Side-chain substitutions in a minibinder against a VWA domain-containing protein

The target is a VWA domain-containing protein from a Gammaproteobacteria bacterium, and the starting design is a 73-residue minibinder. All structures and effects described here come from computation, not from experiment.

Target sequence: MDPHIKICEELFSACKTEFKNLEYFYFHNFLYESIWKDNRRRQNERMMTEDIMHKYSSDYRIIFVGDATMAPYEITNPGGSIEHWNEEAGALWMKRMVDVYDKVIWLNPVPSDHWEYSTSVEITRSLLEDNMFPLTIRGLEDSMAFLSK

Starting design: MKKKIKEFVIVAVVIVIDRDNPSSKKDKKEAYKRLYVFIIFLVFSDEVAKEIVEEYLEEEDDDGLYLELKRIR

Folding the sequences together gives this model.
Amino acid sequence: MDPHIKICEELFSACKTEFKNLEYFYFHNFLYESIWKDNRRRQNERMMTEDIMHKYSSDYRIIFVGDATMAPYEITNPGGSIEHWNEEAGALWMKRMVDVYDKVIWLNPVPSDHWEYSTSVEITRSLLEDNMFPLTIRGLEDSMAFLSK
Amino acid sequence: MKKKIKEFVIVAVVIVIDRDNPSSKKDKKEAYKRLYVFIIFLVFSDEVAKEIVEEYLEEEDDDGLYLELKRIR
């Protein structure tokens, strides 16, 4: 087993002892109609985003993790990803998420002083009502305070 | 002095957690700290992730989480 994967699995297992319900899923580019249990996008690991929204009630917290860096049309237009046609725009799926869940945030490994140079990051921030935080000590504390309310 | 954070792995992840947290504010804070440690290791290389987390935990007057991090090494 890859040592890095082992570390991540051990850390996730520790998190499971602290939360009654904790799950994570992979998406590619942005949030669209499909989400995966595995980063490889295998067909039998594919789930519908709508099914996730039916499984978890509105009192759950949603955390997106990613750099949000892509061509703006991948968020605003149908089609989205070059590798996979998505009938509905990612922006529409994100709006649905924010409409259903009271606490939705995005954690971004890109330093926040670089976000203004990326149109897709700014679009993503707007969709989430500016609830995007960098992976810094301050960003983590601010997001934790938001999620804990 | 800023460190370059060029060596992060781009991971696109949605994390779903329930509202049912430990009853005390301290227990809730500890739960989110563990989650954030996981996220940091998911995104960054082991070396960069350890650096970020060690700095964070030292400022928070470490508890068992710091020892767990050292054990994982």
């Amino acid at each position: 087993m890859d040592p890095h994967i082992k570390i991540c699995e051990e850390l996730f297992s520790a998190c499971k002892t602290e939360f009654k319900n904790l799950e994570y899923f992979y998406f590619h580019n942005f949030l669209y109609e499909s989400i995966w249990k595995d980063n490889r996008r295998r067909q039998n690991e594919r789930m519908m985003t709508e099914d996730i929204m039916h499984k978890y009630s509105s009192d759950y917290r949603i955390i997106f993790v990613g750099d949000a860096t892509m061509a703006p049309y991948e968020i605003t237009n149908p089609g989205g990803s070059i590798e996979h046609w998505n009938e509905e725009a990612g922006a529409l799926w994100m709006k649905r998420m924010v409409d259903v869940y009271d606490k939705v945030i995005w954690l971004n490994p890109v330093p926040s002083d670089h976000w203004e140079y990326s149109t897709s990051v700014e679009i993503t921030r707007s969709l989430l009502e500016d609830n995007m935080f960098p992976l810094t000590i301050r960003g983590l504390e601010d997001s934790m305070a938001f999620l804990s309310k | 002095m800023k460190k370059k954070i060029k060596e992060f792995v781009i991971v696109a992840v949605v994390i779903v957690i329930d509202r049912d947290n430990p009853s005390s504010k301290k227990d809730k804070k500890e739960a989110y700290k563990r989650l954030y440690v996981f996220i940091i290791f998911l995104v960054f290389s082991d070396e960069v992730a350890k650096e970020i987390v060690e700095e964070y935990l030292e400022e928070e007057d470490d508890d068992g989480l710091y020892l767990e991090l050292k054990r994982i090494r």

The binder lays a strand, Val13 to Asp18, between two target strands, making backbone hydrogen bonds to Glu23 and Phe25 on one side and to Arg61, Ile63 and Val65 on the other. A binder helix bearing Tyr32, Leu35, Tyr36, Phe38 and Phe41 covers a hydrophobic target surface that includes Leu11, Phe19, Leu140 and Met144. Each mutant is made from, and compared with, the best design so far, called the baseline.

1. The first mutant, V14I with D18P, is predicted to be beneficial. Ile14 keeps valine's backbone bond to target Phe25 and its contacts with Phe27 and Phe64, offering this hydrophobic site a little more bulk. At the strand's end, Pro18 gives up aspartate's hydrogen bonds to target Asn21 but still rests against Asn21 and Tyr60. Proline may stiffen the turn, since binder Arg19 gains a backbone bond to target Asp59. The two effects cannot be separated, and both substitutions enter the baseline.

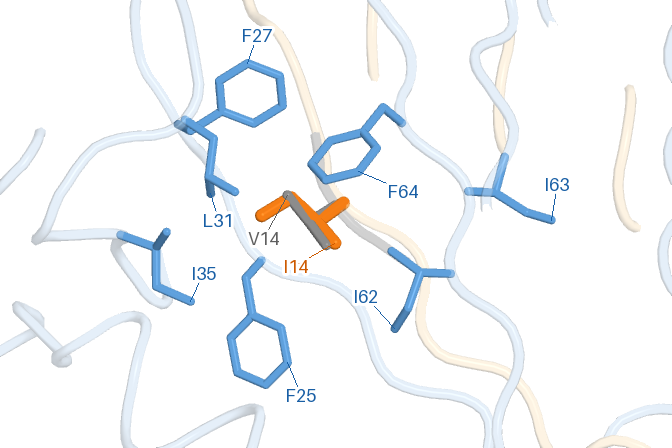
V14I is shown with the old side chain gray, the new one orange and target residues, including Phe25, Phe27 and Phe64, blue. Throughout, dashed lines are the polar contacts of just the one model drawn; the discussion ignores those that don't recur across predictions.

2. With V13K and N21D, computed binding goes down. Lys13 retains valine's contacts with target Tyr26 and Val65 and also reaches Tyr24, but it brings a charge into a largely nonpolar site, a plausible cost. Binder Asp21 adds a hydrogen bond to the backbone of target Asn21. The binder also shifts on the target, which makes the cause harder to locate. The baseline stands.

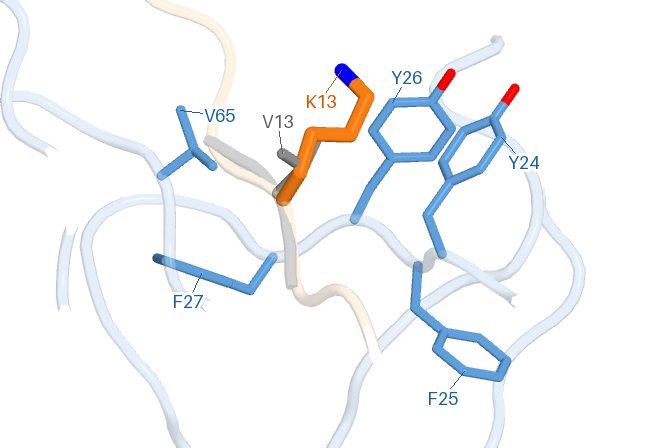
V13K is shown with target Tyr24, Tyr26 and Val65.

3. Combining A12D and D62E makes the design more likely to bind, by the model. Asp12 preserves alanine's backbone pairing with target Phe27 and adds a hydrogen bond to the backbone of Asn29, as suits a short polar side chain beside a loop. Binder Asp62 has no lasting contact, whereas Glu62 meets target Arg138 and forms a backbone bond with it. Either gain could matter, and both substitutions are carried forward.

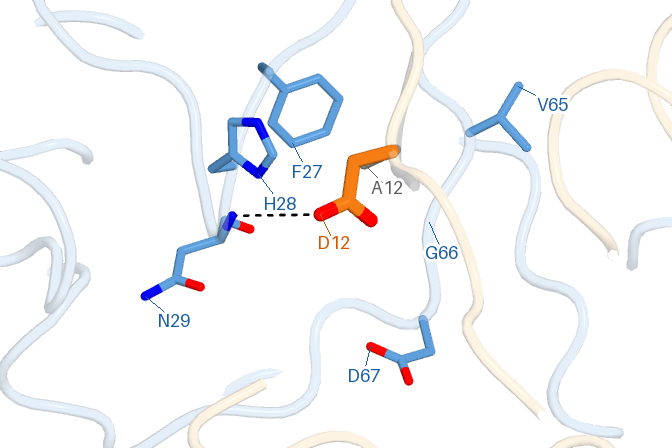
A12D is shown with target Phe27, His28 and Asn29.

4. The mutant V16F, R19K, K33Y is predicted to be neutral. Val16 touches target Glu23, Tyr56 and Ile62, while the larger Phe16 extends to Phe25, Ile52, Tyr60 and Tyr101. Lys19 forms a salt bridge with target Asp59 that arginine lacks, and Tyr33 settles against target Ile137, which lysine only grazes. Losses elsewhere, including the salt bridge from binder Lys29 to target Glu141, may offset these additions. None of the three is kept.

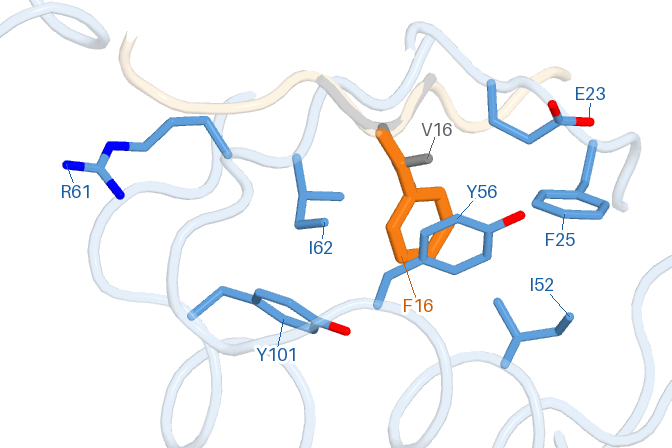
V16F is shown with target Phe25, Ile52, Tyr56 and Tyr101.

5. Pairing V13K with V16F puts the design far behind in the prediction. Phe16 again reaches target Ile52 and Tyr101, but Lys13 loses valine's side-chain contact with target Val65, and binder Ile17 no longer packs against target Phe19 or Arg61. A charge and a bulky ring together may disturb the seating of the strand. The baseline is retained.

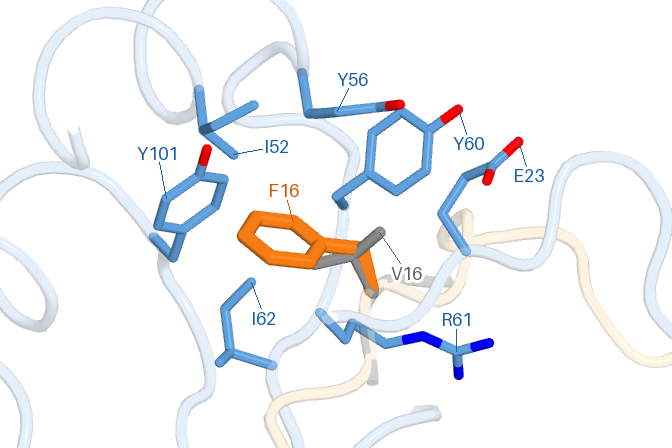
V16F is shown with target Ile52, Tyr56, Ile62 and Tyr101.

6. F38E together with R71Y is predicted to be deleterious. Phe38 sits among target Leu11, Phe12, Cys15 and Tyr24, whereas Glu38 keeps only Phe12 and Cys15, and the binder moves. Position 71 has no stable target contact with either side chain. The likelier cause is therefore the exchange of an aromatic ring for a carboxylate in a hydrophobic pocket. The mutant is discarded.

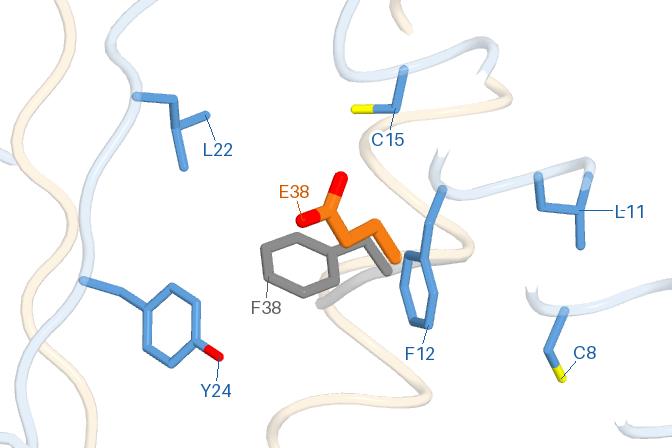
F38E is shown with target Leu11, Phe12, Cys15 and Tyr24.

7. Computed binding goes up with V11I, P22I and K25L. Ile11 touches target Tyr26 and Asn39, just as valine does. Pro22 contacts only target Phe19, but Ile22 lies against Arg61, Met144, Leu147 and Ser148. Leu25 replaces a lysine that has no consistent partner and packs against target Glu18 and Phe19. The added nonpolar coverage is a reasonable explanation, although no substitution is tested alone. All three join the baseline.

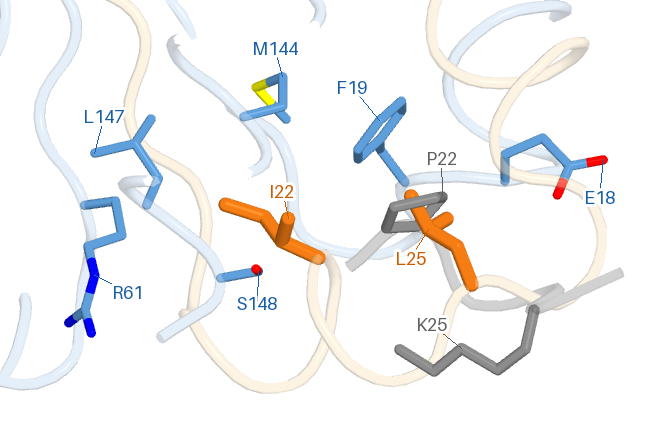
P22I and K25L are shown with target Glu18, Phe19, Met144 and Leu147.

8. The mutant V13K, K33Y, I72L is less likely to bind, by the model. Lys13 trades side-chain contact with target Val65 for Tyr24, and neighboring binder Asp12 loses its bond to target Asn29. Tyr33 leans on target Ile137, while Leu72 stays on target Leu11 and exchanges Glu10 for Ala14. Lys13, shared with earlier unfavorable mutants, is the main suspect. The baseline does not change.

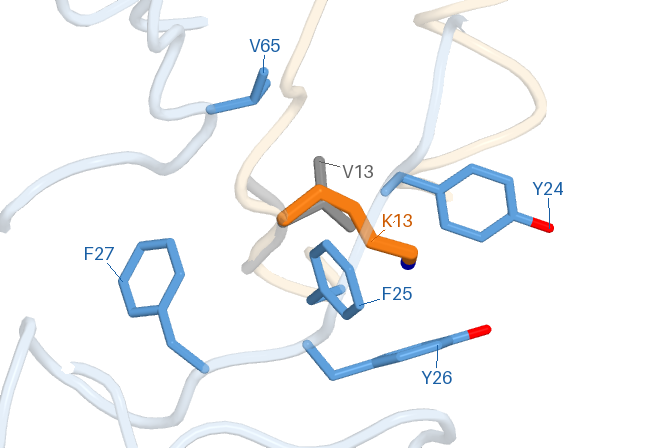
V13K is shown with target Tyr24, Tyr26 and Val65.

9. V16F with K33Y comes out behind in the prediction. Phe16 adds target Phe25, Ile52 and Tyr101 to its neighbors, and Tyr33 again meets target Ile137. However, binder Ile10 loses target Gly66, Ile17 loses target Phe19, and Arg19 loses its bond to target Ser148. Local gains may thus be paid for by a poorer fit elsewhere, and neither substitution is adopted.

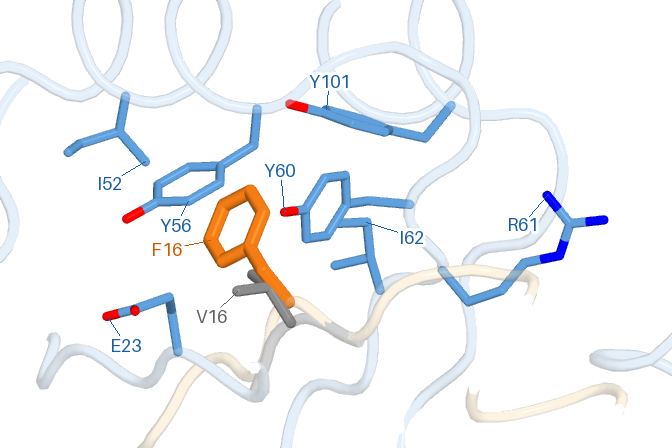
V16F is shown with target Ile52, Tyr56, Tyr60 and Tyr101.

10. For L25H and L42Q, the predicted effect is deleterious. Both keep their leucine's neighbors and add a hydrogen bond, His25 to the backbone of target Glu18 and Gln42 to target Tyr26. These bonds may not repay the cost of removing water from polar groups beside target Phe19, Cys8 and Tyr24. Both leucines remain in the baseline.

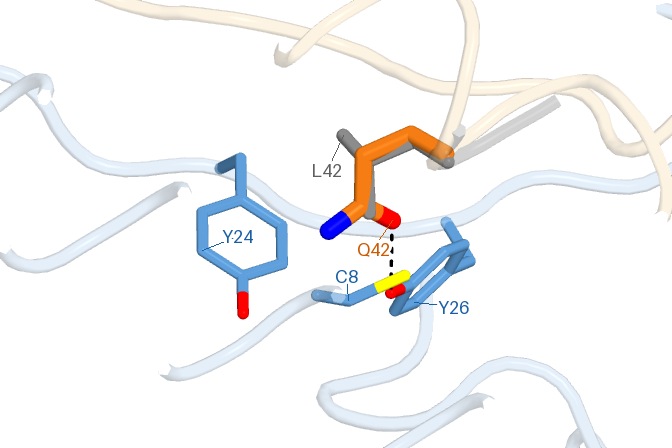
L42Q is shown with target Cys8, Tyr24 and Tyr26.

11. Computed binding is essentially unchanged by V16F, N21D and K33Y. Phe16 makes its familiar wider contacts, while Tyr33 only brushes target Ile137. Binder Asp21 keeps asparagine's bonds to the target backbone at Lys20 and Asn21 and adds one to the Asn21 side chain. Since this mutant differs from mutant 9 only by N21D, that substitution appears to offset the earlier loss, possibly through the extra bond. The baseline holds.

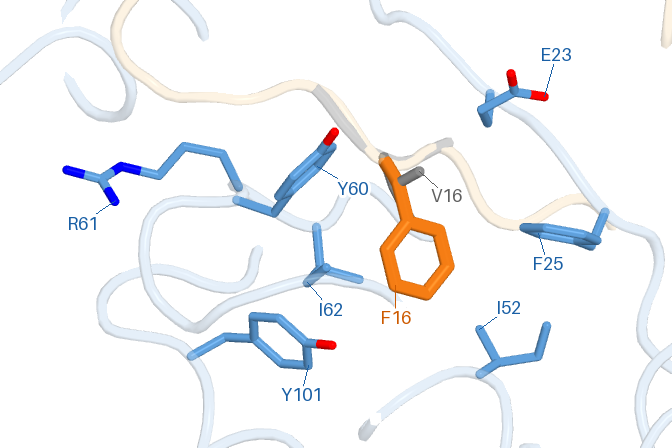
V16F is shown with target Phe25, Ile52, Ile62 and Tyr101.

12. K33E and I40L leave the design level with the baseline in the prediction. Position 33 scarcely reaches target Ile137 with either charge, and Leu40 covers target Leu135 as isoleucine does. A charge reversal at the margin and a swap of similar nonpolar side chains both seem tolerated, but they are not kept.

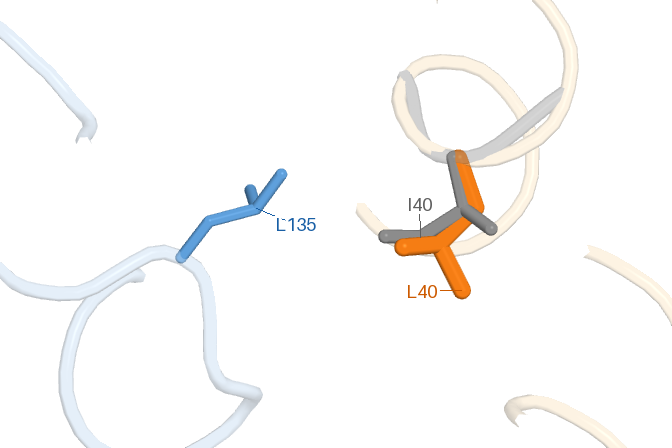
I40L is shown with target Leu135.

13. With I22Y and R34Y, the design is less likely to bind, by the model. Tyr22 gains hydrogen bonds to the backbone of target Met144 and Ala145 but loses isoleucine's contact with Arg61. Tyr34 still touches target Ala14, yet lacks arginine's hydrogen bonds to the Ala14 backbone and to Thr17. Either a poorer fit at position 22 or the lost bonds at 34 could be responsible. The mutant is set aside.

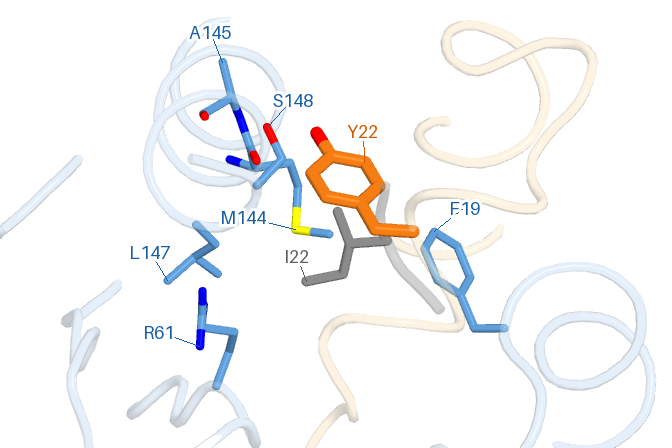
I22Y is shown with target Arg61, Met144, Ala145 and Leu147.

14. R19K with S23N is neutral in the prediction. Lys19 keeps the backbone bond to target Asp59 and, like arginine, holds a positive charge near target Arg61. Its other hydrogen bond goes to the backbone of target Lys149 in place of Ser148. Asn23 bonds to target Ser148, which the original serine hardly touches. Rearranging these probably exposed bonds seems to achieve little, so the baseline stays.

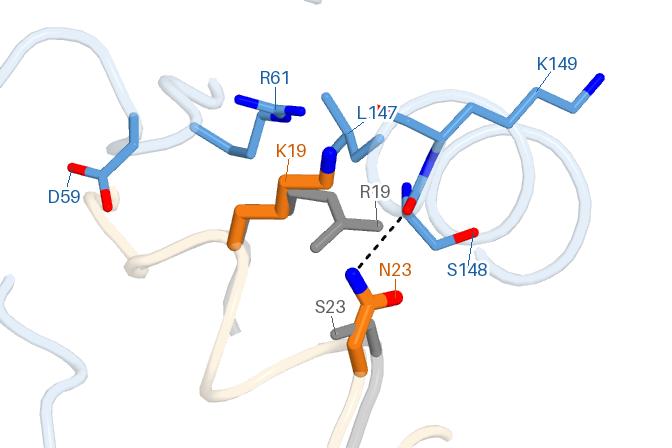
R19K and S23N are shown with target Asp59, Arg61, Ser148 and Lys149.

15. Computed binding falls steeply with V13K, L35F and L42N. Lys13 again loses side-chain contact with target Val65. Phe35 exchanges target Cys15 for Ile63 while keeping Phe19, Leu140 and Met144. The short, polar Asn42 loses leucine's hold on target Cys8, Tyr24 and Tyr26 altogether. Positions 13 and 42 both border target Tyr26, so making them polar together may undermine a shared hydrophobic cluster. None is carried forward.

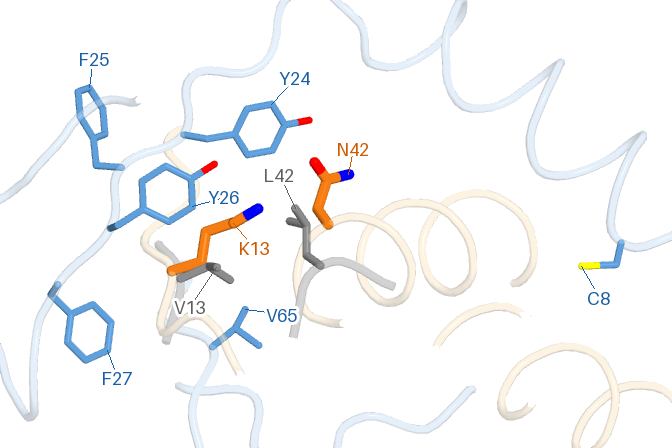
V13K and L42N are shown with target Cys8, Tyr24, Tyr26 and Val65.

16. The mutant V16A, Y36L, I39T is about as likely to bind as the baseline, by the model. Ala16 keeps the backbone bond to target Glu23 but sheds valine's packing, including that with Tyr56, Tyr60 and Ile62. Leu36 still covers target Leu135, Thr136 and Ile137, and Thr39 still touches target Val65 and Leu135. Together with the Phe16 mutants, this suggests that backbone pairing matters more than bulk at position 16. The baseline is kept.

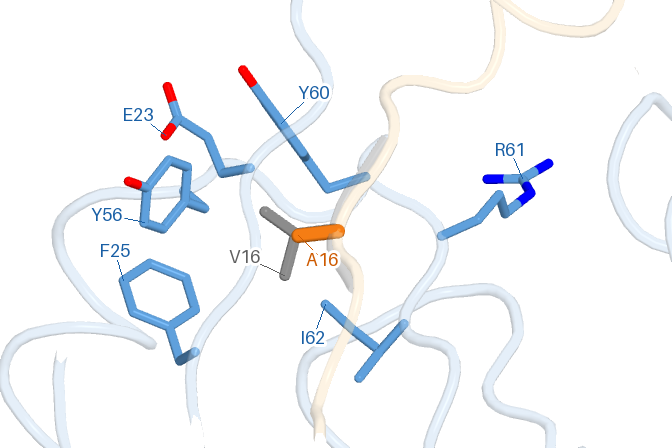
V16A is shown with target Glu23, Tyr56, Tyr60 and Ile62.

17. Y36F and L69F are predicted to be neutral. Phe36 contacts target Leu135, Thr136 and Ile137 as tyrosine does, so the hydroxyl appears dispensable. Leu69 only skims target Leu11, while Phe69 reaches Pro109 and Val110, and the contacts do not explain why this brings no gain. Neither substitution is retained.

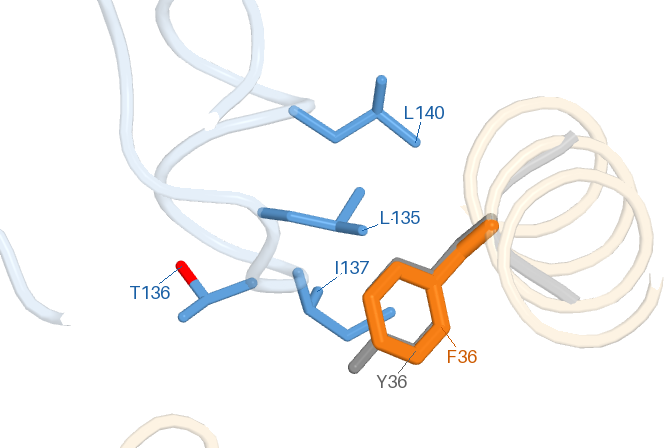
Y36F is shown with target Leu135, Thr136 and Ile137.

The best design overall is mutant 7, which carries V11I, A12D, V14I, D18P, P22I, K25L and D62E. It comes out far ahead of the starting design in the prediction, and its interface is modelled with confidence.

Final design: MKKKIKEFVIIDVIIVIPRDNISSLKDKKEAYKRLYVFIIFLVFSDEVAKEIVEEYLEEEDEDGLYLELKRIR

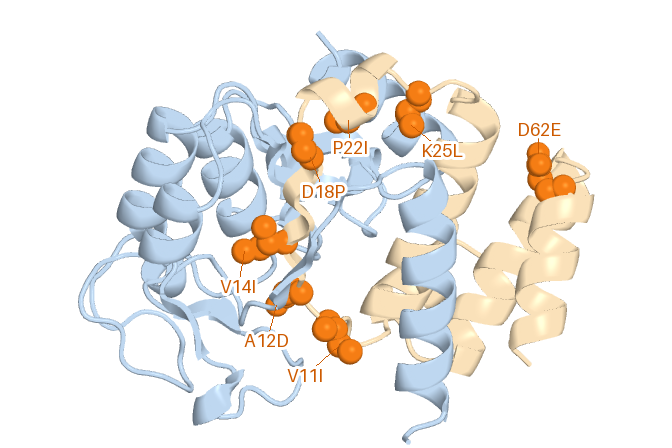
The final complex is shown with the target pale blue, the binder pale orange and the side chains that differ from the start as orange spheres.

For this target, the predictions favor a binder strand that pairs its backbone with both neighboring target strands, with branched nonpolar side chains at positions 13 to 17. The preferred flanking residues are Asp12, bonded to the target's Asn29 loop, and Pro18. Beyond the strand, the predictions favor aliphatic Ile22 against target Met144 and Leu147, Leu25 and Leu35 against target Phe19, aromatic Phe38 against target Leu11 and Phe12, and Leu42 against target Tyr24 and Tyr26. Binder positions 19, 23, 33, 36, 39 and 40 appear more permissive.

The predictions argue most consistently against lysine at position 13. They also disfavor a charge at 38, polar replacements at 25 and 42, and paired tyrosines at 22 and 34, while extra bulk at 16 brings no computed advantage. Because the substitutions are tested in groups, these preferences are inferences. Their common theme is to preserve the strand pairing and cover the target's hydrophobic surface with well-fitting nonpolar side chains.